# Side-chain swaps in a minibinder against the penicillinase repressor

The starting design was a three-helix, 74-residue minibinder modelled against a penicillinase repressor from a Lachnospiraceae bacterium, where it lay mainly along the C-terminal helices.

Target sequence: MCKKKKPLSKTEFEFMEFIWKHPTGIQSGEIFKHFSQARSTQSNILKNIVAKGFLTVQQKGLHFLYIPNITKEEYQKMFSEQRVGKLEKLILSFFQQKKLSEDEISRLQDFLEDLKNE

Starting binder sequence: NRRARRIISAGIAVLRRLRKIARGEEVEETEEAARQAEEFAEFLREILEENPDPASSEEFIELMKEKIRRLLAQ

The two are predicted to dock like this:
Amino acid sequence: MCKKKKPLSKTEFEFMEFIWKHPTGIQSGEIFKHFSQARSTQSNILKNIVAKGFLTVQQKGLHFLYIPNITKEEYQKMFSEQRVGKLEKLILSFFQQKKLSEDEISRLQDFLEDLKNE
Amino acid sequence: NRRARRIISAGIAVLRRLRKIARGEEVEETEEAARQAEEFAEFLREILEENPDPASSEEFIELMKEKIRRLLAQ
Repeated sequence: MCKKKKPLSKTEFEFMEFIWKHPTGIQSGEIFKHFSQARSTQSNILKNIVAKGFLTVQQKGLHFLYIPNITKEEYQKMFSEQRVGKLEKLILSFFQQKKLSEDEISRLQDFLEDLKNE
Repeated sequence: NRRARRIISAGIAVLRRLRKIARGEEVEETEEAARQAEEFAEFLREILEENPDPASSEEFIELMKEKIRRLLAQ
């Protein structure tokens, strides 16, 4: 039975966006320098991301190295269908069956916004 | 005319939520979100009942726009 992965929280996603800029790994010190939260808070955030399965921590000499397990694109693909409600799953599946591009969906949304304001 | 306005509002909300989900962002599941998804899904189903096999995604989008405009004119 496949284990479902939990999505990143807003703050965890922000940390991963920075970490994804370093796909081969980044030292904890560089992460701590970049973000403003207290060091213990940042350590807990990173621990939660590791526990969710999106980040690996390695001790490299006197430093901890954090390595992303998947790319940002792979993360985003993983959750596009798993977080949709039943009815929204049907709508998403329908749009995929009709091969609507993201640009087409965006333009449709703009069209609807314009009609709302008329 | 009232139905057309509901479909427009539901479509905006559903498309916004689907784009967030595709980006991997958290979204809340609410009763309002479910109602809006149902309203928009029914609208899409009706388009397919009237035009079962659109030739392209562009044609499908134009069918949606045309139907919404017709409903607004009522």

The binder's first helix set Ile8, Ile12, Leu15 and Leu18 against a surface that included target Ile91, Phe95, Leu108 and Leu112, while its Arg16 and Arg17 paired with target Glu113 and Glu88. The second helix covered target residues from Leu87 to Phe95, and the third reached from Phe94 to Leu115.

Every structure and every effect on binding described here came from computation rather than experiment.

## 1. Lysine in place of Ile12

Predicted affinity was lower with lysine in place of binder Ile12. The isoleucine had rested against target Leu112, Glu113 and Lys116. The variant could not be placed reliably, but a charge probably suited this position less than a compact hydrocarbon did.

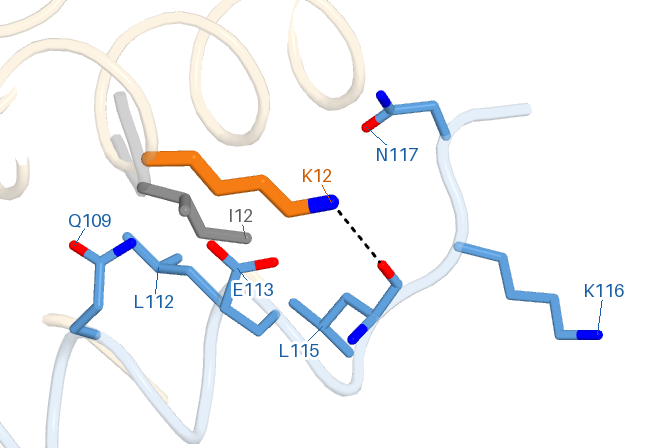
Lysine (orange) in place of Ile12 (gray), with target residues including Leu112, Glu113 and Lys116 in blue. Throughout, dashed lines are the polar contacts of just the one model drawn; a bond that most other predictions lack is treated as absent in the text.

## 2. Methionine in place of Ala22

With methionine in place of binder Ala22, the design came out ahead in the prediction and became the current lead. Alanine had only grazed target Gln76, whereas methionine reached target Leu92, Glu102 and Ile105. Its long, flexible side chain plausibly extended the hydrophobic interface. All later designs carried it.

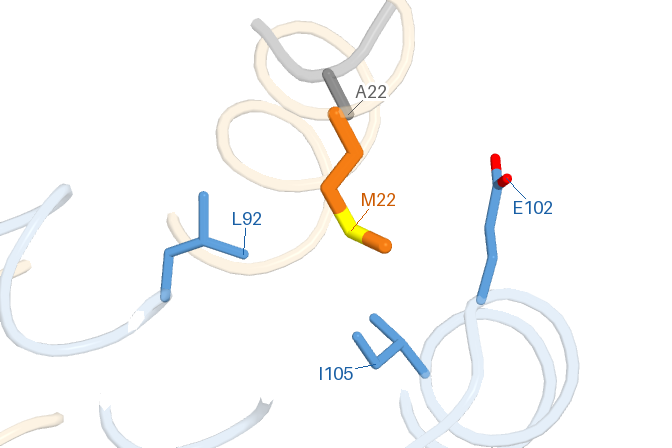
Methionine in place of Ala22, overlaid near target Leu92, Glu102 and Ile105.

## 3. Tyrosine in place of Leu44

Tyrosine in place of binder Leu44 lowered predicted affinity relative to the current lead. The position kept target Phe94 but exchanged Phe95 for Ile91. Binder Ala37 and Phe40 also lost contacts, despite gains elsewhere, suggesting that the larger ring unsettled the second helix.

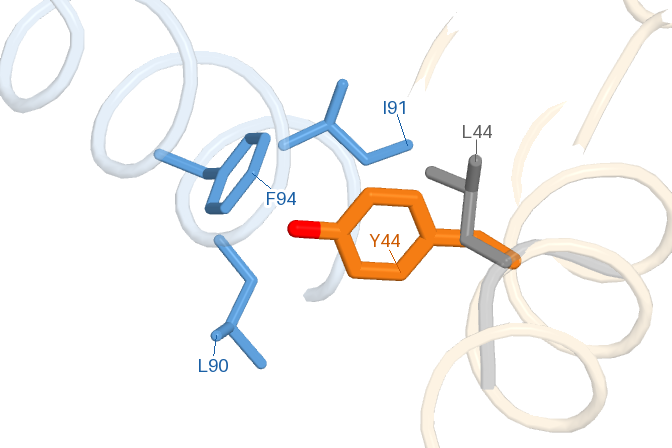
Tyrosine in place of Leu44, overlaid near target Leu90, Ile91 and Phe94.

## 4. Isoleucine in place of Leu15

The design with isoleucine in place of binder Leu15 fell behind in the prediction. It retained target Leu108 and Gln109 but lost Phe95 and Ile105. Because the two residues are isomers, shape was the likely cause: isoleucine branches nearer the backbone.

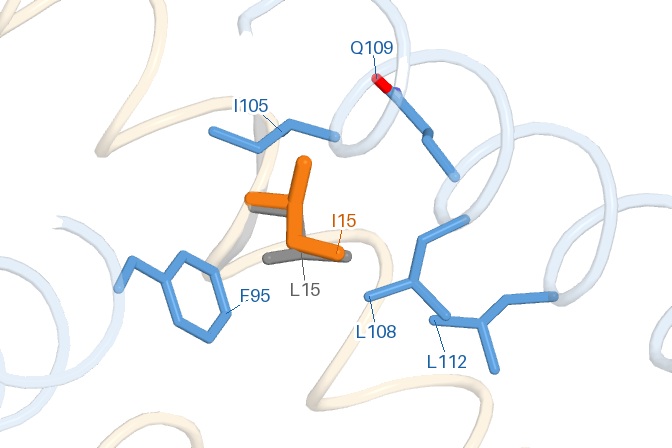
Isoleucine in place of Leu15, overlaid near target Phe95, Ile105, Leu108 and Gln109.

## 5. Lysine in place of Arg19

Lysine in place of binder Arg19 left predicted affinity about the same, and the current lead kept arginine. Both residues touched target Ile105 and Ser106 and hydrogen-bonded to Gln109. Lysine added contact with target Glu102 and a hydrogen bond to Ser106, while binder Phe40 lost target Phe95. Either long, positive side chain appeared to serve.

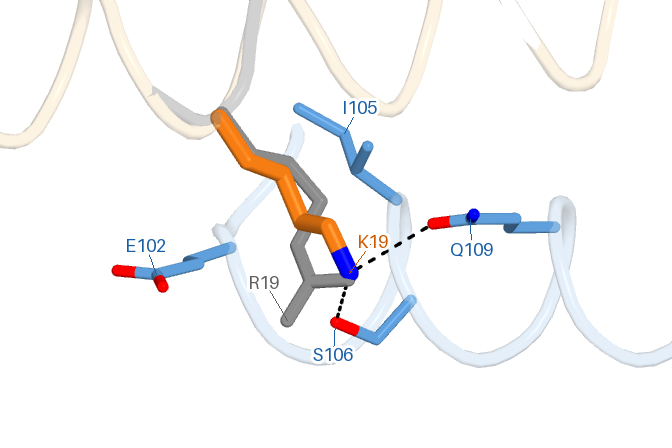
Lysine in place of Arg19, overlaid near target Glu102, Ile105, Ser106 and Gln109.

## 6. Valine in place of Ala33, arginine in place of Ala37

Valine in place of binder Ala33, together with arginine in place of Ala37, gave far lower predicted affinity and no dependable pose. Ala33 had lacked a steady partner, while Ala37 had lain against target Leu87. A bulky charge beside that leucine may have been costly, although this design alone could not separate the swaps.

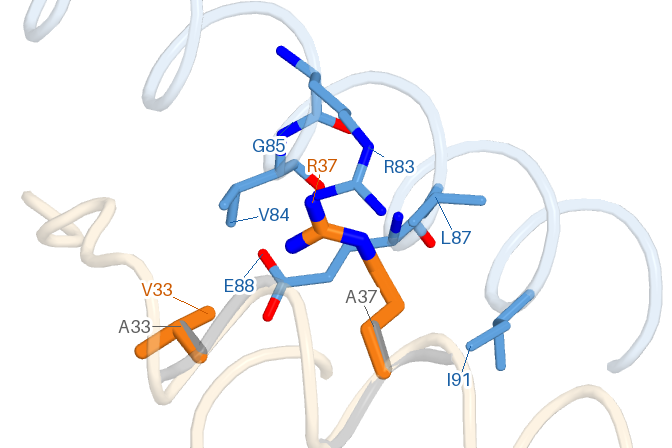
Valine in place of Ala33 and arginine in place of Ala37, laid onto the earlier pose near target Leu87 and Glu88.

## 7. Glutamate in place of Arg17

With glutamate in place of binder Arg17, predicted affinity dropped. Arginine had formed a salt bridge with target Glu88, whereas glutamate merely brushed target Leu87. Reversing the charge removed that pairing and probably introduced repulsion.

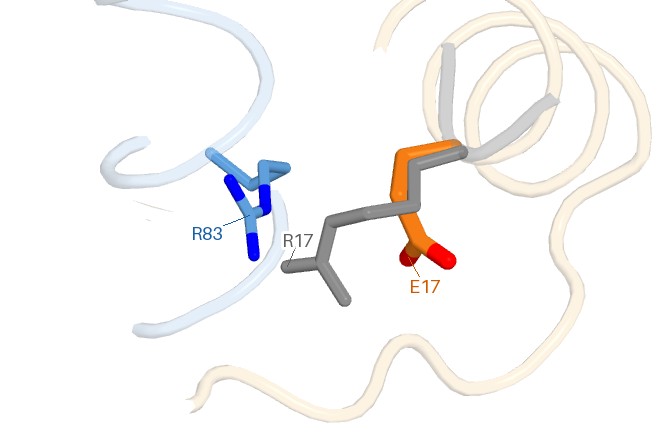
Glutamate in place of Arg17, overlaid near target Arg83.

## 8. Arginine in place of Ile12

Arginine in place of binder Ile12 put the design far behind in the prediction. No trustworthy pose showed what replaced the contacts with target Leu112, Glu113 and Lys116. As with lysine, a long cation seemed a poor neighbour for target Leu112 and Lys116, even with a glutamate close by.

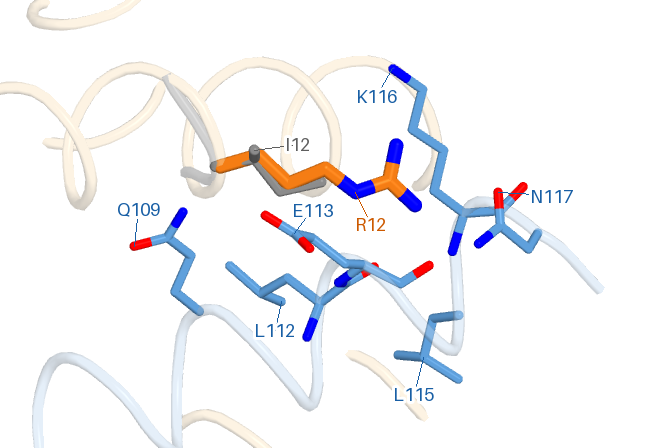
Arginine in place of Ile12, laid onto the earlier pose near target Leu112, Glu113 and Lys116.

## 9. Methionine in place of Phe40

Predicted affinity fell with methionine in place of binder Phe40. The ring had pressed against target Phe95, but methionine made only glancing contact with target Ile91. Hydrophobicity alone apparently could not replace the aromatic pairing.

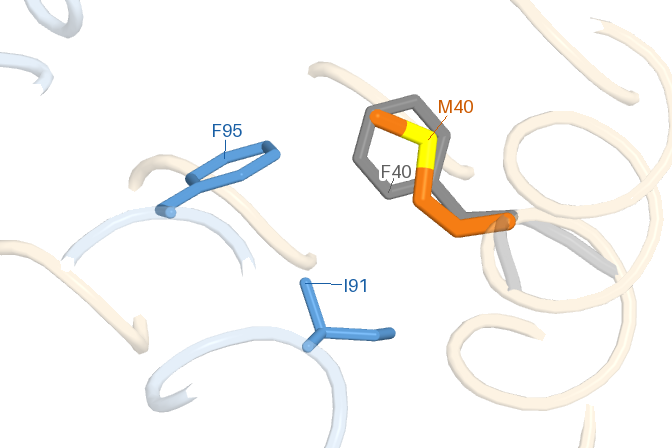
Methionine in place of Phe40, overlaid near target Ile91 and Phe95.

## 10. Methionine in place of Glu29, glutamate in place of Met64

A design combining methionine in place of binder Glu29 with glutamate in place of Met64 came out behind in the prediction. Loop position 29 touched target Val84 either way, whereas position 64 nearly lost target Leu108. A carboxylate facing that leucine was the likelier cause, though neither swap was tried alone.

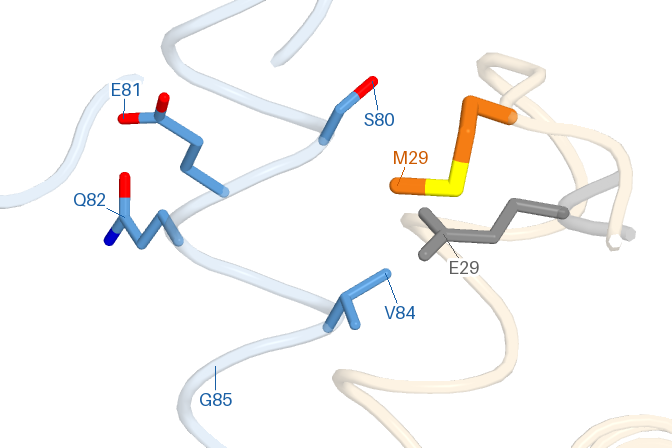
Methionine in place of Glu29, near target Gln82, Val84 and Gly85.

## 11. Valine in place of Ser57

Valine in place of binder Ser57 made predicted affinity much lower. Serine, on the third helix, had nestled against target Leu100 and hydrogen-bonded to Glu104. Valine, which has no hydroxyl, scarcely reached that glutamate. Distant contacts changed too, so the loss of this bond may have shifted the whole binder.

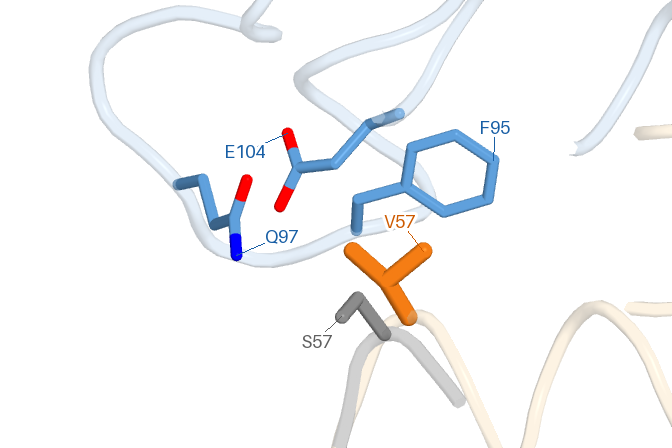
Valine in place of Ser57, overlaid near target Phe95, Gln97 and Glu104.

## 12. Phenylalanine in place of Leu48, alanine in place of Ser57

With phenylalanine in place of binder Leu48 and alanine in place of Ser57, the design trailed the current lead in the prediction. Phenylalanine kept target Phe94 and added Lys98. Alanine kept target Leu100 but lost the hydrogen bond to Glu104, again suggesting a role for the hydroxyl without isolating it.

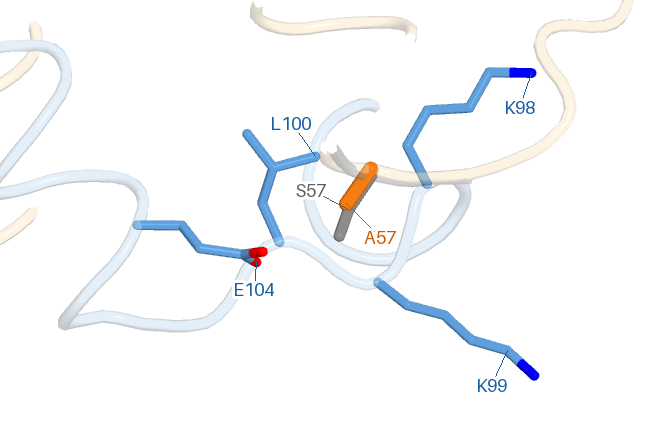
Alanine in place of Ser57, overlaid near target Lys98, Leu100 and Glu104.

## 13. Phenylalanine in place of Leu15, glutamate in place of Phe40

Phenylalanine in place of binder Leu15 and glutamate in place of Phe40 together lowered predicted affinity sharply. Both original residues had touched target Phe95, and the variant's placement was uncertain. Crowding at 15, a charge beside the target's ring at 40, or both could have been responsible.

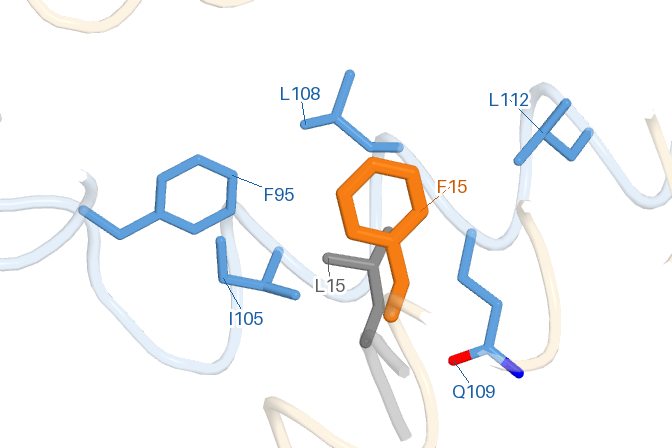
Phenylalanine in place of Leu15, near target Phe95, Ile105 and Leu108.

## 14. Lysine in place of Ser57, leucine in place of Lys65

Pairing lysine in place of binder Ser57 with leucine in place of Lys65 left the design far behind in the prediction. Ser57 had engaged target Leu100 and Glu104, and Lys65 had lain against target Phe111. Lysine may have been too long for position 57, but without a reliable pose the cause remained open.

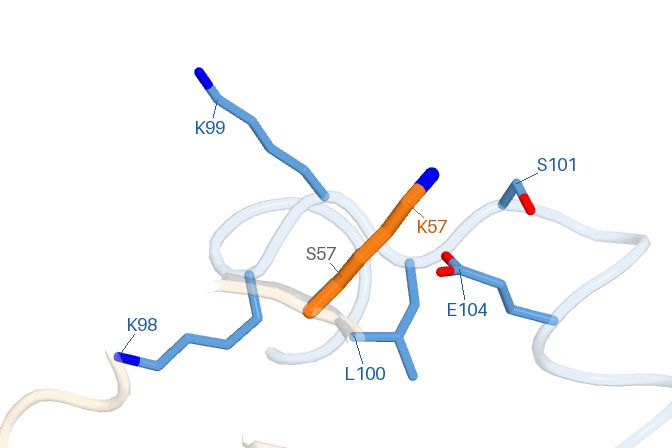
Lysine in place of Ser57, laid onto the earlier pose near target Lys98, Leu100 and Glu104.

## 15. Valine in place of Ala33

On its own, valine in place of binder Ala33 gave lower predicted affinity. It gained only faint contact with target Glu88, while binder Met22 lost target Ile105 and binder Phe40 lost target Phe95. The decline was smaller than in design 6, implying that arginine at 37 had added a penalty there.

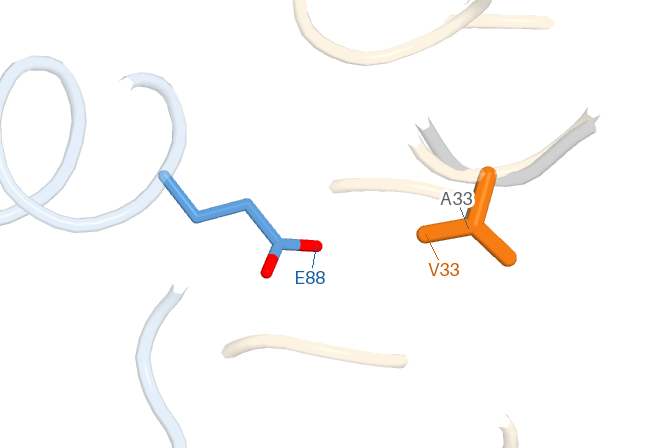
Valine in place of Ala33, overlaid near target Glu88.

## 16. Proline in place of Glu26, alanine in place of Ile68

With proline in place of binder Glu26 and alanine in place of Ile68, predicted affinity was far higher, and both swaps entered the current lead. Glu26 had lacked a steady partner in the preceding lead, whereas proline met target Phe13 and may have stiffened its own loop. Position 68 remained marginal to the interface. Elsewhere, binder Ser9 gained a hydrogen bond to target Lys116, while binder Ile8 lost target Leu115 and Lys116. Neither swap could be credited alone.

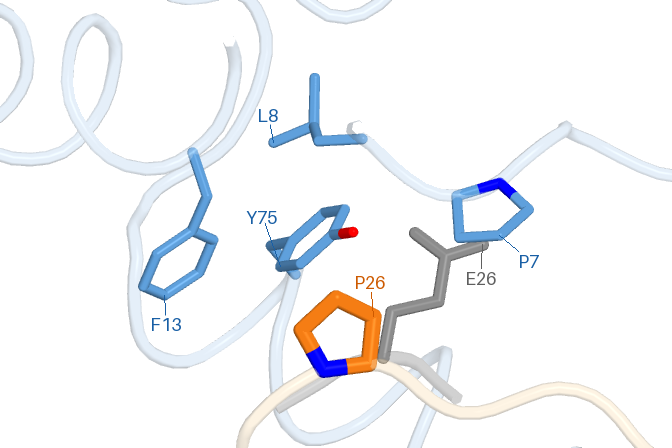
Proline in place of Glu26, overlaid near target Pro7, Leu8, Phe13 and Tyr75.

## What the predictions favored

The best design carried Met22, Pro26 and Ala68, and its predicted affinity was far higher than that of the start.

Final binder sequence: NRRARRIISAGIAVLRRLRKIMRGEPVEETEEAARQAEEFAEFLREILEENPDPASSEEFIELMKEKARRLLAQ

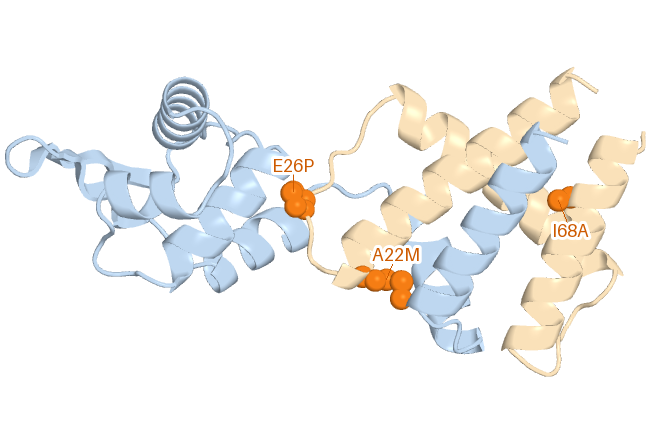
The final complex, with the target pale blue, the binder pale orange and side chains that differ from the start as orange spheres.

The predictions favored a closely fitted hydrophobic centre: binder Ile12 on target Leu112, binder Leu15, Phe40 and Leu44 around target Phe95, and binder Met22 reaching target Leu92 and Ile105. Around it they favored arginine at 17 for target Glu88, arginine or lysine at 19 for target Gln109, and serine, a small hydrogen-bond donor, at 57 for target Glu104. Support for binder Met64, and for Pro26 with Ala68, came only from paired swaps.

The predictions disfavored positive charge at binder position 12, negative charge at 17, altered branching at 15, extra bulk at 33, 44 and probably 37, and loss of the ring at 40 or the hydroxyl at 57.